# Changes to a minibinder against an Actinomycetes peptidase M15B domain-containing protein

The target was a peptidase M15B domain-containing protein from Actinomycetes.

Target sequence: MPSWLSTCRTTAQESTTPNGQIPDASLCELPDGFHLRGDAAAAWARLSAAYKSRFEDQPCLTDGYRDLASQQRLYAVKPGLAAQPGTSNHGWGVAVDLCGGVETFGTDQYVWMLENAERFGWESPAWARSGGSRPEPWHWEYIEGTR

Starting binder sequence: MDEKLKKFIEAILEEYVKDAEEFLQPRRFLNPEYLAWLLKELGYVDPEEDTPALVAAIREILENNKEEIEKYFR

The two are predicted to dock like this:
Amino acid sequence: MPSWLSTCRTTAQESTTPNGQIPDASLCELPDGFHLRGDAAAAWARLSAAYKSRFEDQPCLTDGYRDLASQQRLYAVKPGLAAQPGTSNHGWGVAVDLCGGVETFGTDQYVWMLENAERFGWESPAWARSGGSRPEPWHWEYIEGTR
Amino acid sequence: MDEKLKKFIEAILEEYVKDAEEFLQPRRFLNPEYLAWLLKELGYVDPEEDTPALVAAIREILENNKEEIEKYFR
Repeated sequence: MPSWLSTCRTTAQESTTPNGQIPDASLCELPDGFHLRGDAAAAWARLSAAYKSRFEDQPCLTDGYRDLASQQRLYAVKPGLAAQPGTSNHGWGVAVDLCGGVETFGTDQYVWMLENAERFGWESPAWARSGGSRPEPWHWEYIEGTR
Repeated sequence: MDEKLKKFIEAILEEYVKDAEEFLQPRRFLNPEYLAWLLKELGYVDPEEDTPALVAAIREILENNKEEIEKYFR
């Protein structure tokens, strides 16, 4: 268990907080400053250890939890690019956007994620894959968190 | 198509990369499949355009103009 996880509540929890309105204190902060729901963070830590074993680096993140104000700002400035506020899985703290190679279809990093992420409870949703309705190879979701 | 498509890609980069919020991840606009989706979504390209052919054309433009395109990301 990595040290950054030891201060987090990592068990699954029912939430009544609206999308994008989860207090930061209720989320787990990753070493790079992004946040995830505690059970998603615990799962991510296991995936990250396996990823590091294969690639000698932790996965590179560019996003995690996205609060409502941030989603509203993006929607107001770039409406063609943004999910409607309150509808993104980033607003539940159960999605990440990745860098370091995963963000490009067909790289060793992306292929490894496709082959391995599910056993750690993470997936690329079908719509985000190559040939999907909105291809986003960087976008991965915690399976238990998207029900 | 190539020169017109290149101009459409540059319009996307000018509009969305230079003012992008950090959480958008500006390098998503170097992904040919994402660009193909976005060009259709924003109306630069007919939504009925053959997607694999469009993706291949975008990939070639990005590869052949790498230094020029990278300037948008500084």

All structures and binding effects here are model predictions, and experiments might show otherwise.

## 1. Binder position 27

With tyrosine in place of Arg27, computed binding was essentially unchanged. Neither side chain, on the binder's second helix, kept a steady contact with the target, which may explain why the lost charge mattered little. The starting design remained the best design so far.

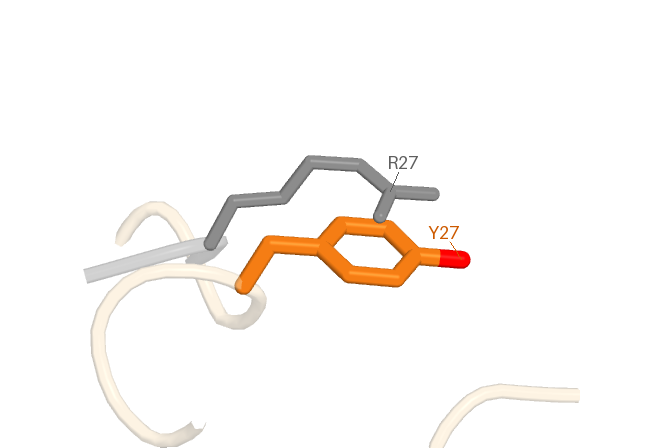
Tyrosine in place of binder Arg27, with the old side chain gray and the new one orange; target residues, blue in these close-ups, are too distant to appear. In every panel, a dashed line is a polar contact in that particular model; a bond that most other predictions lack is treated as absent in the text.

## 2. Binder positions 23, 28 and 34

A design with tyrosine in place of Phe23, isoleucine in place of Arg28 and tryptophan in place of Tyr34 was predicted to bind worse and was set aside. It could not be placed reliably on the target. Phe23 had only grazed target Arg73, whereas Arg28 and Tyr34 had both rested against target Trp138. Arg28 had also formed a salt bridge with target Asp97, which isoleucine cannot make, a plausible part of the loss.

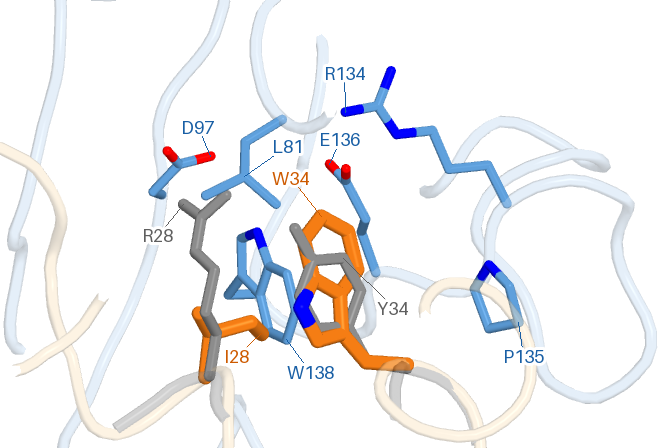
Binder Ile28 and Trp34, overlaid on the earlier pose, near target Asp97 and Trp138.

## 3. Binder positions 21, 22 and 37

Computed binding went down with histidine in place of Glu21, lysine in place of Glu22 and lysine in place of Trp37, and all were discarded. The pose became uncertain. The glutamates had lacked lasting contacts, but Trp37, on the third helix, had lain against target Arg134 and Pro135. Lysine may have suited that surface poorly, being narrow and charged like the arginine.

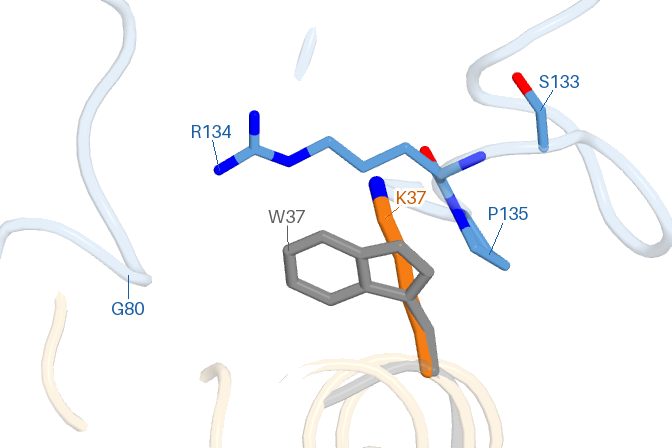
Lysine in place of binder Trp37, overlaid on the earlier pose, near target Arg134 and Pro135.

## 4. Binder positions 15, 23 and 31

Tyrosine in place of Glu15, tryptophan in place of Phe23 and aspartate in place of Asn31 together lowered computed binding and were dropped. No dependable pose emerged. Glu15 and Phe23 had made little or no contact, while the loop residue Asn31 had touched target Trp138 and hydrogen-bonded to the backbone of target Glu103. Aspartate lacks asparagine's hydrogen-bond donor and adds negative charge near that glutamate, which possibly contributed.

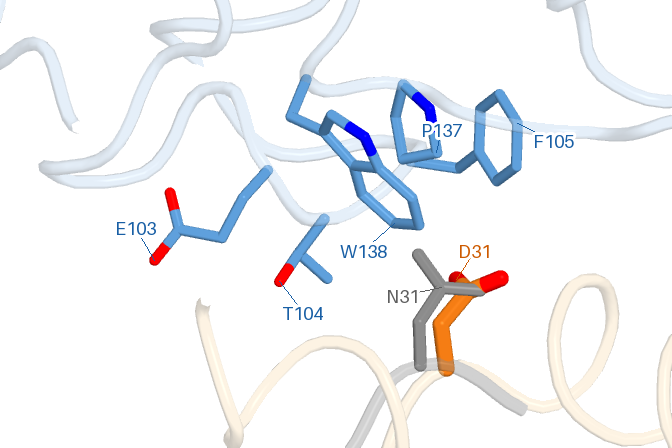
Aspartate in place of binder Asn31, near target Glu103 and Trp138.

## 5. Binder position 28

With lysine in place of Arg28, the design was predicted to bind worse, so arginine stayed. The binder's placement was unresolved, suggesting that positive charge alone was not enough. Arginine's flat, nitrogen-rich end may have fitted between target Asp97 and Trp138 better than lysine's small amino group.

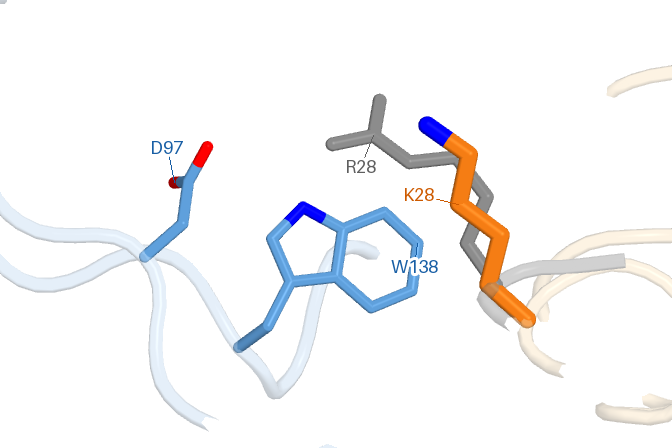
Lysine in place of binder Arg28, beside target Asp97 and Trp138.

## 6. Binder position 31

Methionine in place of Asn31 sent computed binding down and was not kept. The complex had no well-defined arrangement. Methionine's largely nonpolar side chain could not reproduce the hydrogen bond to the backbone of target Glu103, so this loop position may prefer an amide.

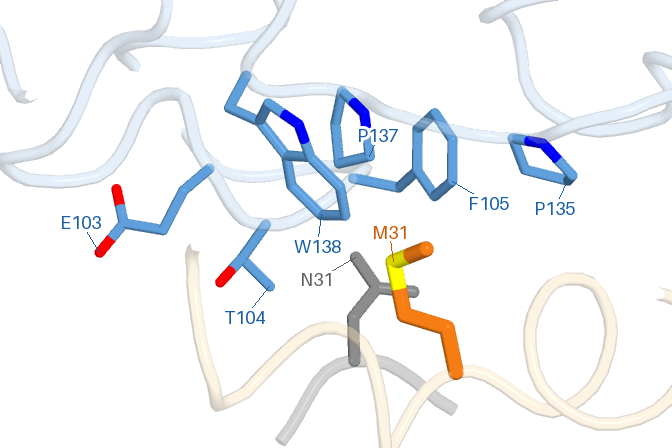
Methionine in place of binder Asn31, near target Glu103, Phe105 and Trp138.

## 7. Binder positions 15, 31 and 33

The design carrying aspartate in place of Glu15, tryptophan in place of Asn31 and isoleucine in place of Glu33 was predicted to bind worse and went no further. Its pose was unreliable. Glu33, on the third helix, had nestled against target Phe105, Ser130 and Pro135, with hydrogen bonds to Ser130 and the Gly131 backbone. Isoleucine cannot accept those bonds, although losing the amide of binder Asn31 could also have been responsible.

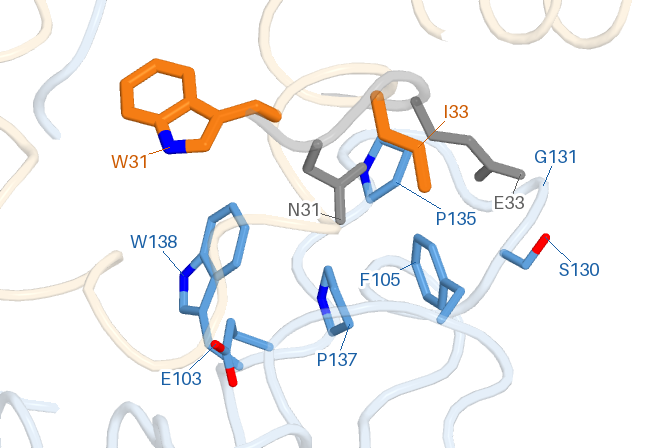
Binder Ile33 and Trp31, overlaid on the earlier pose, near target Glu103, Phe105, Ser130 and Gly131.

## 8. Binder positions 23, 24 and 33

Computed binding fell with valine in place of Phe23, isoleucine in place of Leu24 and arginine in place of Glu33, and none was retained. The binder could not be positioned with certainty. Leu24, in a loop, had touched target Leu74. Arginine at binder position 33 offered donors where glutamate had accepted hydrogen bonds from the target, a possible mismatch that was not tested alone.

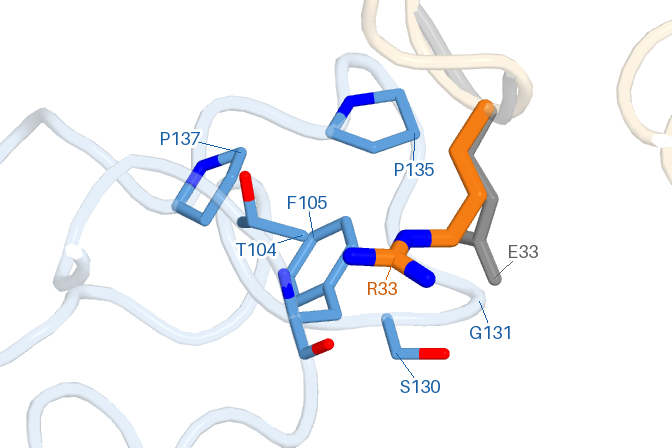
Arginine in place of binder Glu33, overlaid on the earlier pose, near target Phe105, Ser130 and Gly131.

## 9. Binder position 22

With aspartate in place of Glu22, computed binding dropped, and glutamate was kept. The shorter side chain left the pose in doubt. Glu22, on the first helix, had shown no steady target contact, so the contacts did not explain this result.

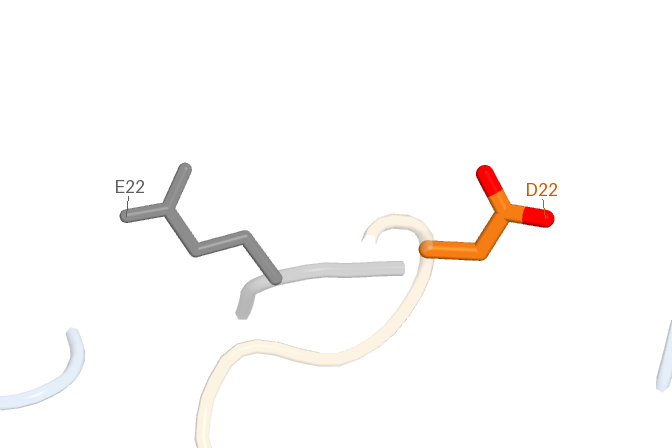
Aspartate in place of binder Glu22, overlaid on the earlier pose, with no target residue close enough to draw.

## 10. Binder position 34

A design with only tryptophan in place of Tyr34 was predicted to bind worse and was abandoned. As in design 2, no clear pose resulted. Tyrosine, on the third helix, had lain against target Trp138, where a larger ring system may have been hard to accommodate.

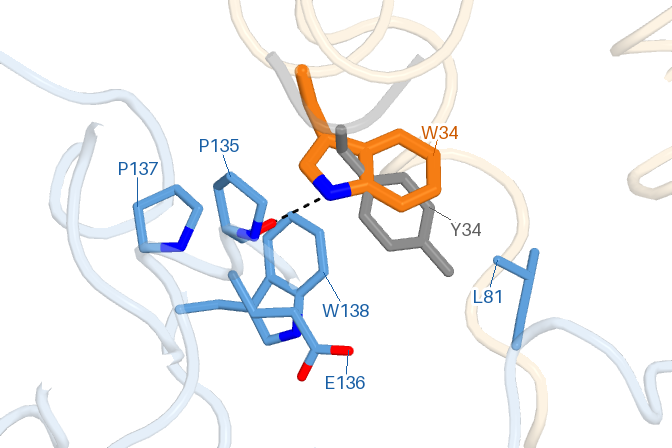
Tryptophan in place of binder Tyr34, near target Pro135, Glu136 and Trp138.

## 11. Binder positions 19, 27 and 38

With proline in place of Asp19, tyrosine in place of Arg27 and alanine in place of Leu38, computed binding went up, and this became the best design so far. Positions 19 and 27 still made no steady contact. Ala38 touched target Leu81 as leucine had, now joined by binder Glu41 and Leu42, and binder Tyr16 gained a hydrogen bond to the backbone of target Pro79. The smaller alanine may have let the third helix settle closer, but its effect was not isolated.

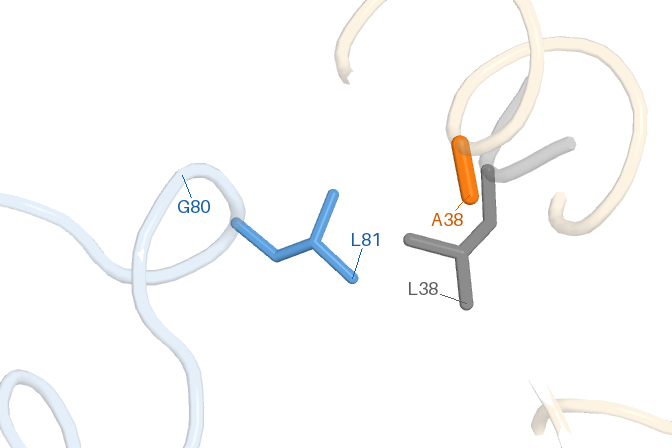
Alanine in place of binder Leu38, beside target Gly80 and Leu81.

## 12. Binder positions 16, 28 and 31

Threonine in place of Tyr16, histidine in place of Arg28 and glutamine in place of Asn31 left computed binding about level, so design 11 stood. Thr16 only brushed target Val77, losing tyrosine's contacts with target Lys78, Pro79 and Leu81. His28 gave up the salt bridge to target Asp97 and a hydrogen bond to Thr62, but hydrogen-bonded to Trp138 and removed a like-charge approach to Lys78.

Where Asn31 had by then made only faint contacts, Gln31 hydrogen-bonded to target Thr104 and the Glu103 backbone. Binder Pro19 and Phe23 also reached target Val77 and Ser70, respectively, and binder Glu22 formed a salt bridge with target Arg73. Gains and losses may have cancelled.

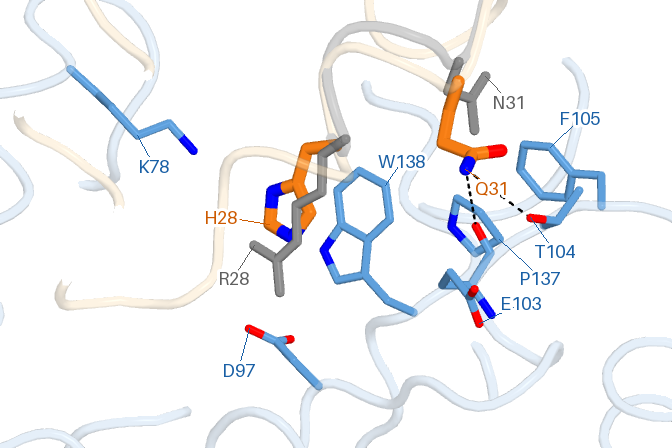
Binder Gln31 and His28 near target Asp97, Glu103, Thr104 and Trp138.

## 13. Binder positions 16, 24 and 34

With glutamate in place of Tyr16, asparagine in place of Leu24 and aspartate in place of Tyr34, the design was predicted to bind far worse and was rejected. Its placement was indeterminate. Tyr16 had covered target Lys78 and Leu81, Leu24 had met target Val77 and Lys78, and Tyr34 had met target Glu136 and Trp138. Making all these side chains smaller or more polar probably removed much hydrophobic contact.

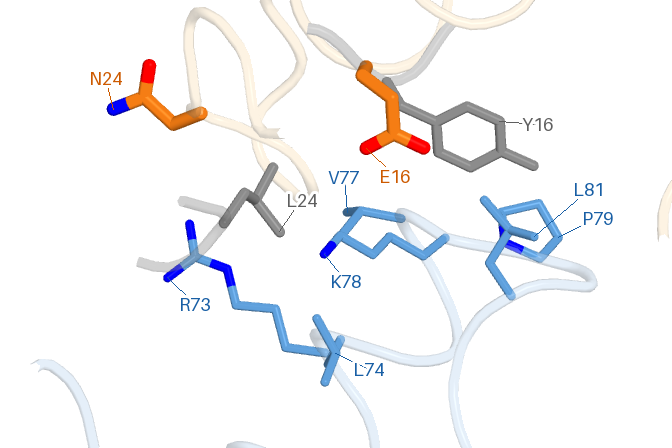
Binder Glu16 and Asn24, overlaid on the earlier pose, near target Val77, Lys78 and Leu81.

## 14. Binder position 2

Asparagine in place of Asp2 made no appreciable difference to computed binding and was not adopted. Neither residue, near the binder's N-terminus, engaged the target steadily.

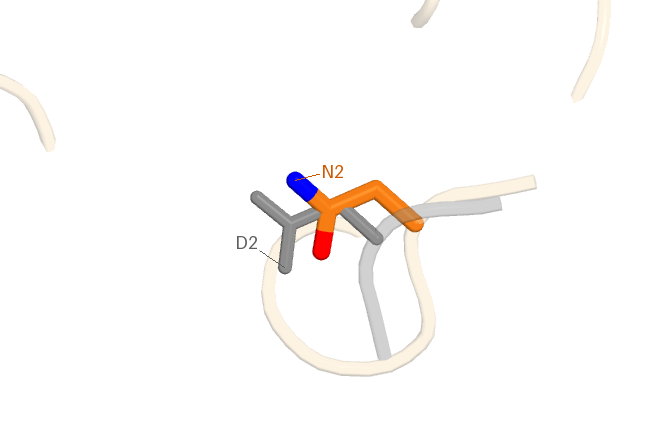
Asparagine in place of binder Asp2, with no target residue near enough to show.

## 15. Binder position 14

With lysine in place of Glu14, the design was predicted to bind better and became the best design so far. This first-helix position had no lasting target contact before or after the charge reversal, leaving the gain unexplained.

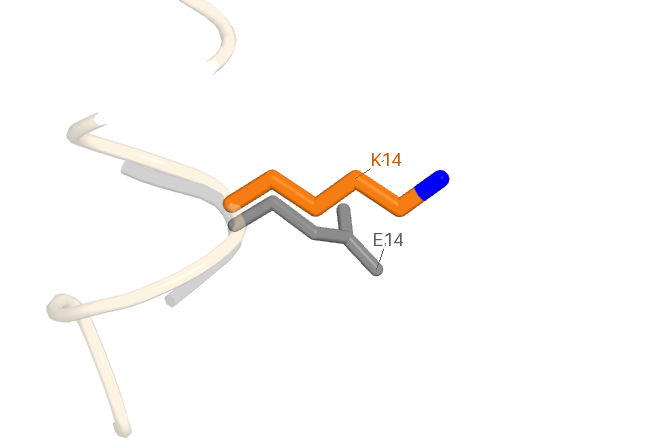
Lysine in place of binder Glu14, with no target residue within drawing range.

## 16. Binder positions 8, 15 and 26

Computed binding rose sharply with asparagine in place of Phe8, lysine in place of Glu15 and glycine in place of Pro26, and all were kept. Positions 8 and 26 remained without steady contacts. Lys15 newly grazed target Pro79, and binder Ala20 came to rest against target Lys78. These small additions hardly explained so large a gain, and no single change could be credited.

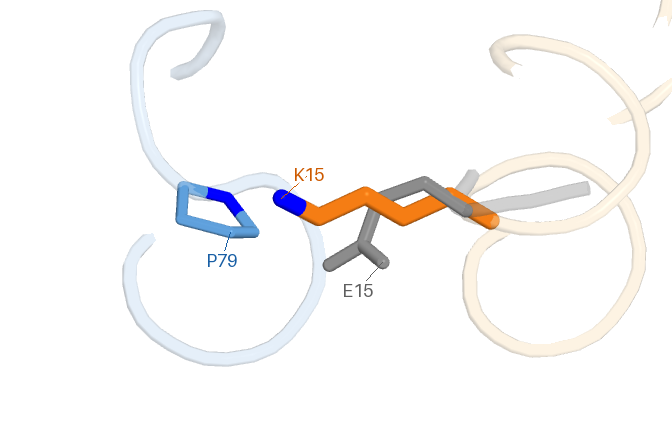
Lysine in place of binder Glu15, near target Pro79.

## The final design

Design 16 was the best overall, with a confidently modelled interface, and was predicted to bind far better than the start. It carried Asn8, Lys14, Lys15, Pro19, Gly26, Tyr27 and Ala38.

Final binder sequence: MDEKLKKNIEAILKKYVKPAEEFLQGYRFLNPEYLAWALKELGYVDPEEDTPALVAAIREILENNKEEIEKYFR

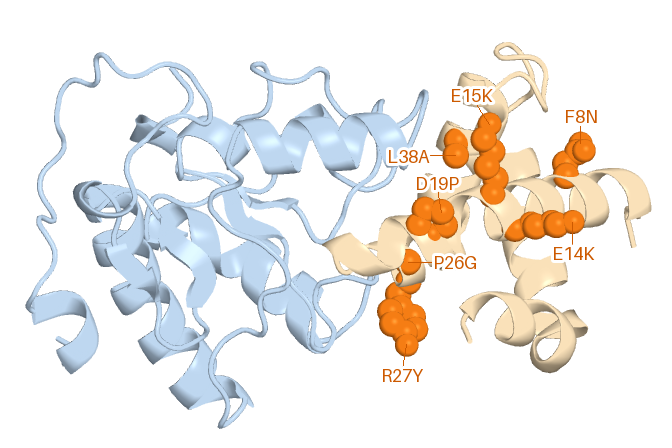
The final complex, with the target pale blue, the binder pale orange and the changed side chains as orange spheres.

## What the predictions favored

The predictions favored largely hydrophobic cover around target Leu81, supplied by binder Tyr16, Phe29, Trp37, Ala38 and Leu42, with Glu41 alongside. Binder Phe23 lay along the target helix from Ser70 to Val77, Glu22 paired with target Arg73, and Gln25 and Tyr34 hydrogen-bonded to target Lys78.

Around target Trp138, they favored binder Tyr34 and a flat, hydrogen-bonding side chain at position 28: arginine paired with target Asp97, or histidine, tolerated alongside other changes. Only amides fared well at binder position 31, although it made no steady contact in the final complex. Binder Glu33 supplied acceptors for target Ser130 and Gly131, and Trp37 a broad ring for target Arg134 and Pro135.

The predictions disfavored aspartate at binder position 22, lysine at 28, methionine at 31 and tryptophan at 34, each tested alone. Combinations that replaced Glu33 or Trp37 also lowered computed binding, and making positions 16, 24 and 34 polar together lowered it greatly. Most retained changes had little or no target contact, so positions outside the interface also appeared worth varying.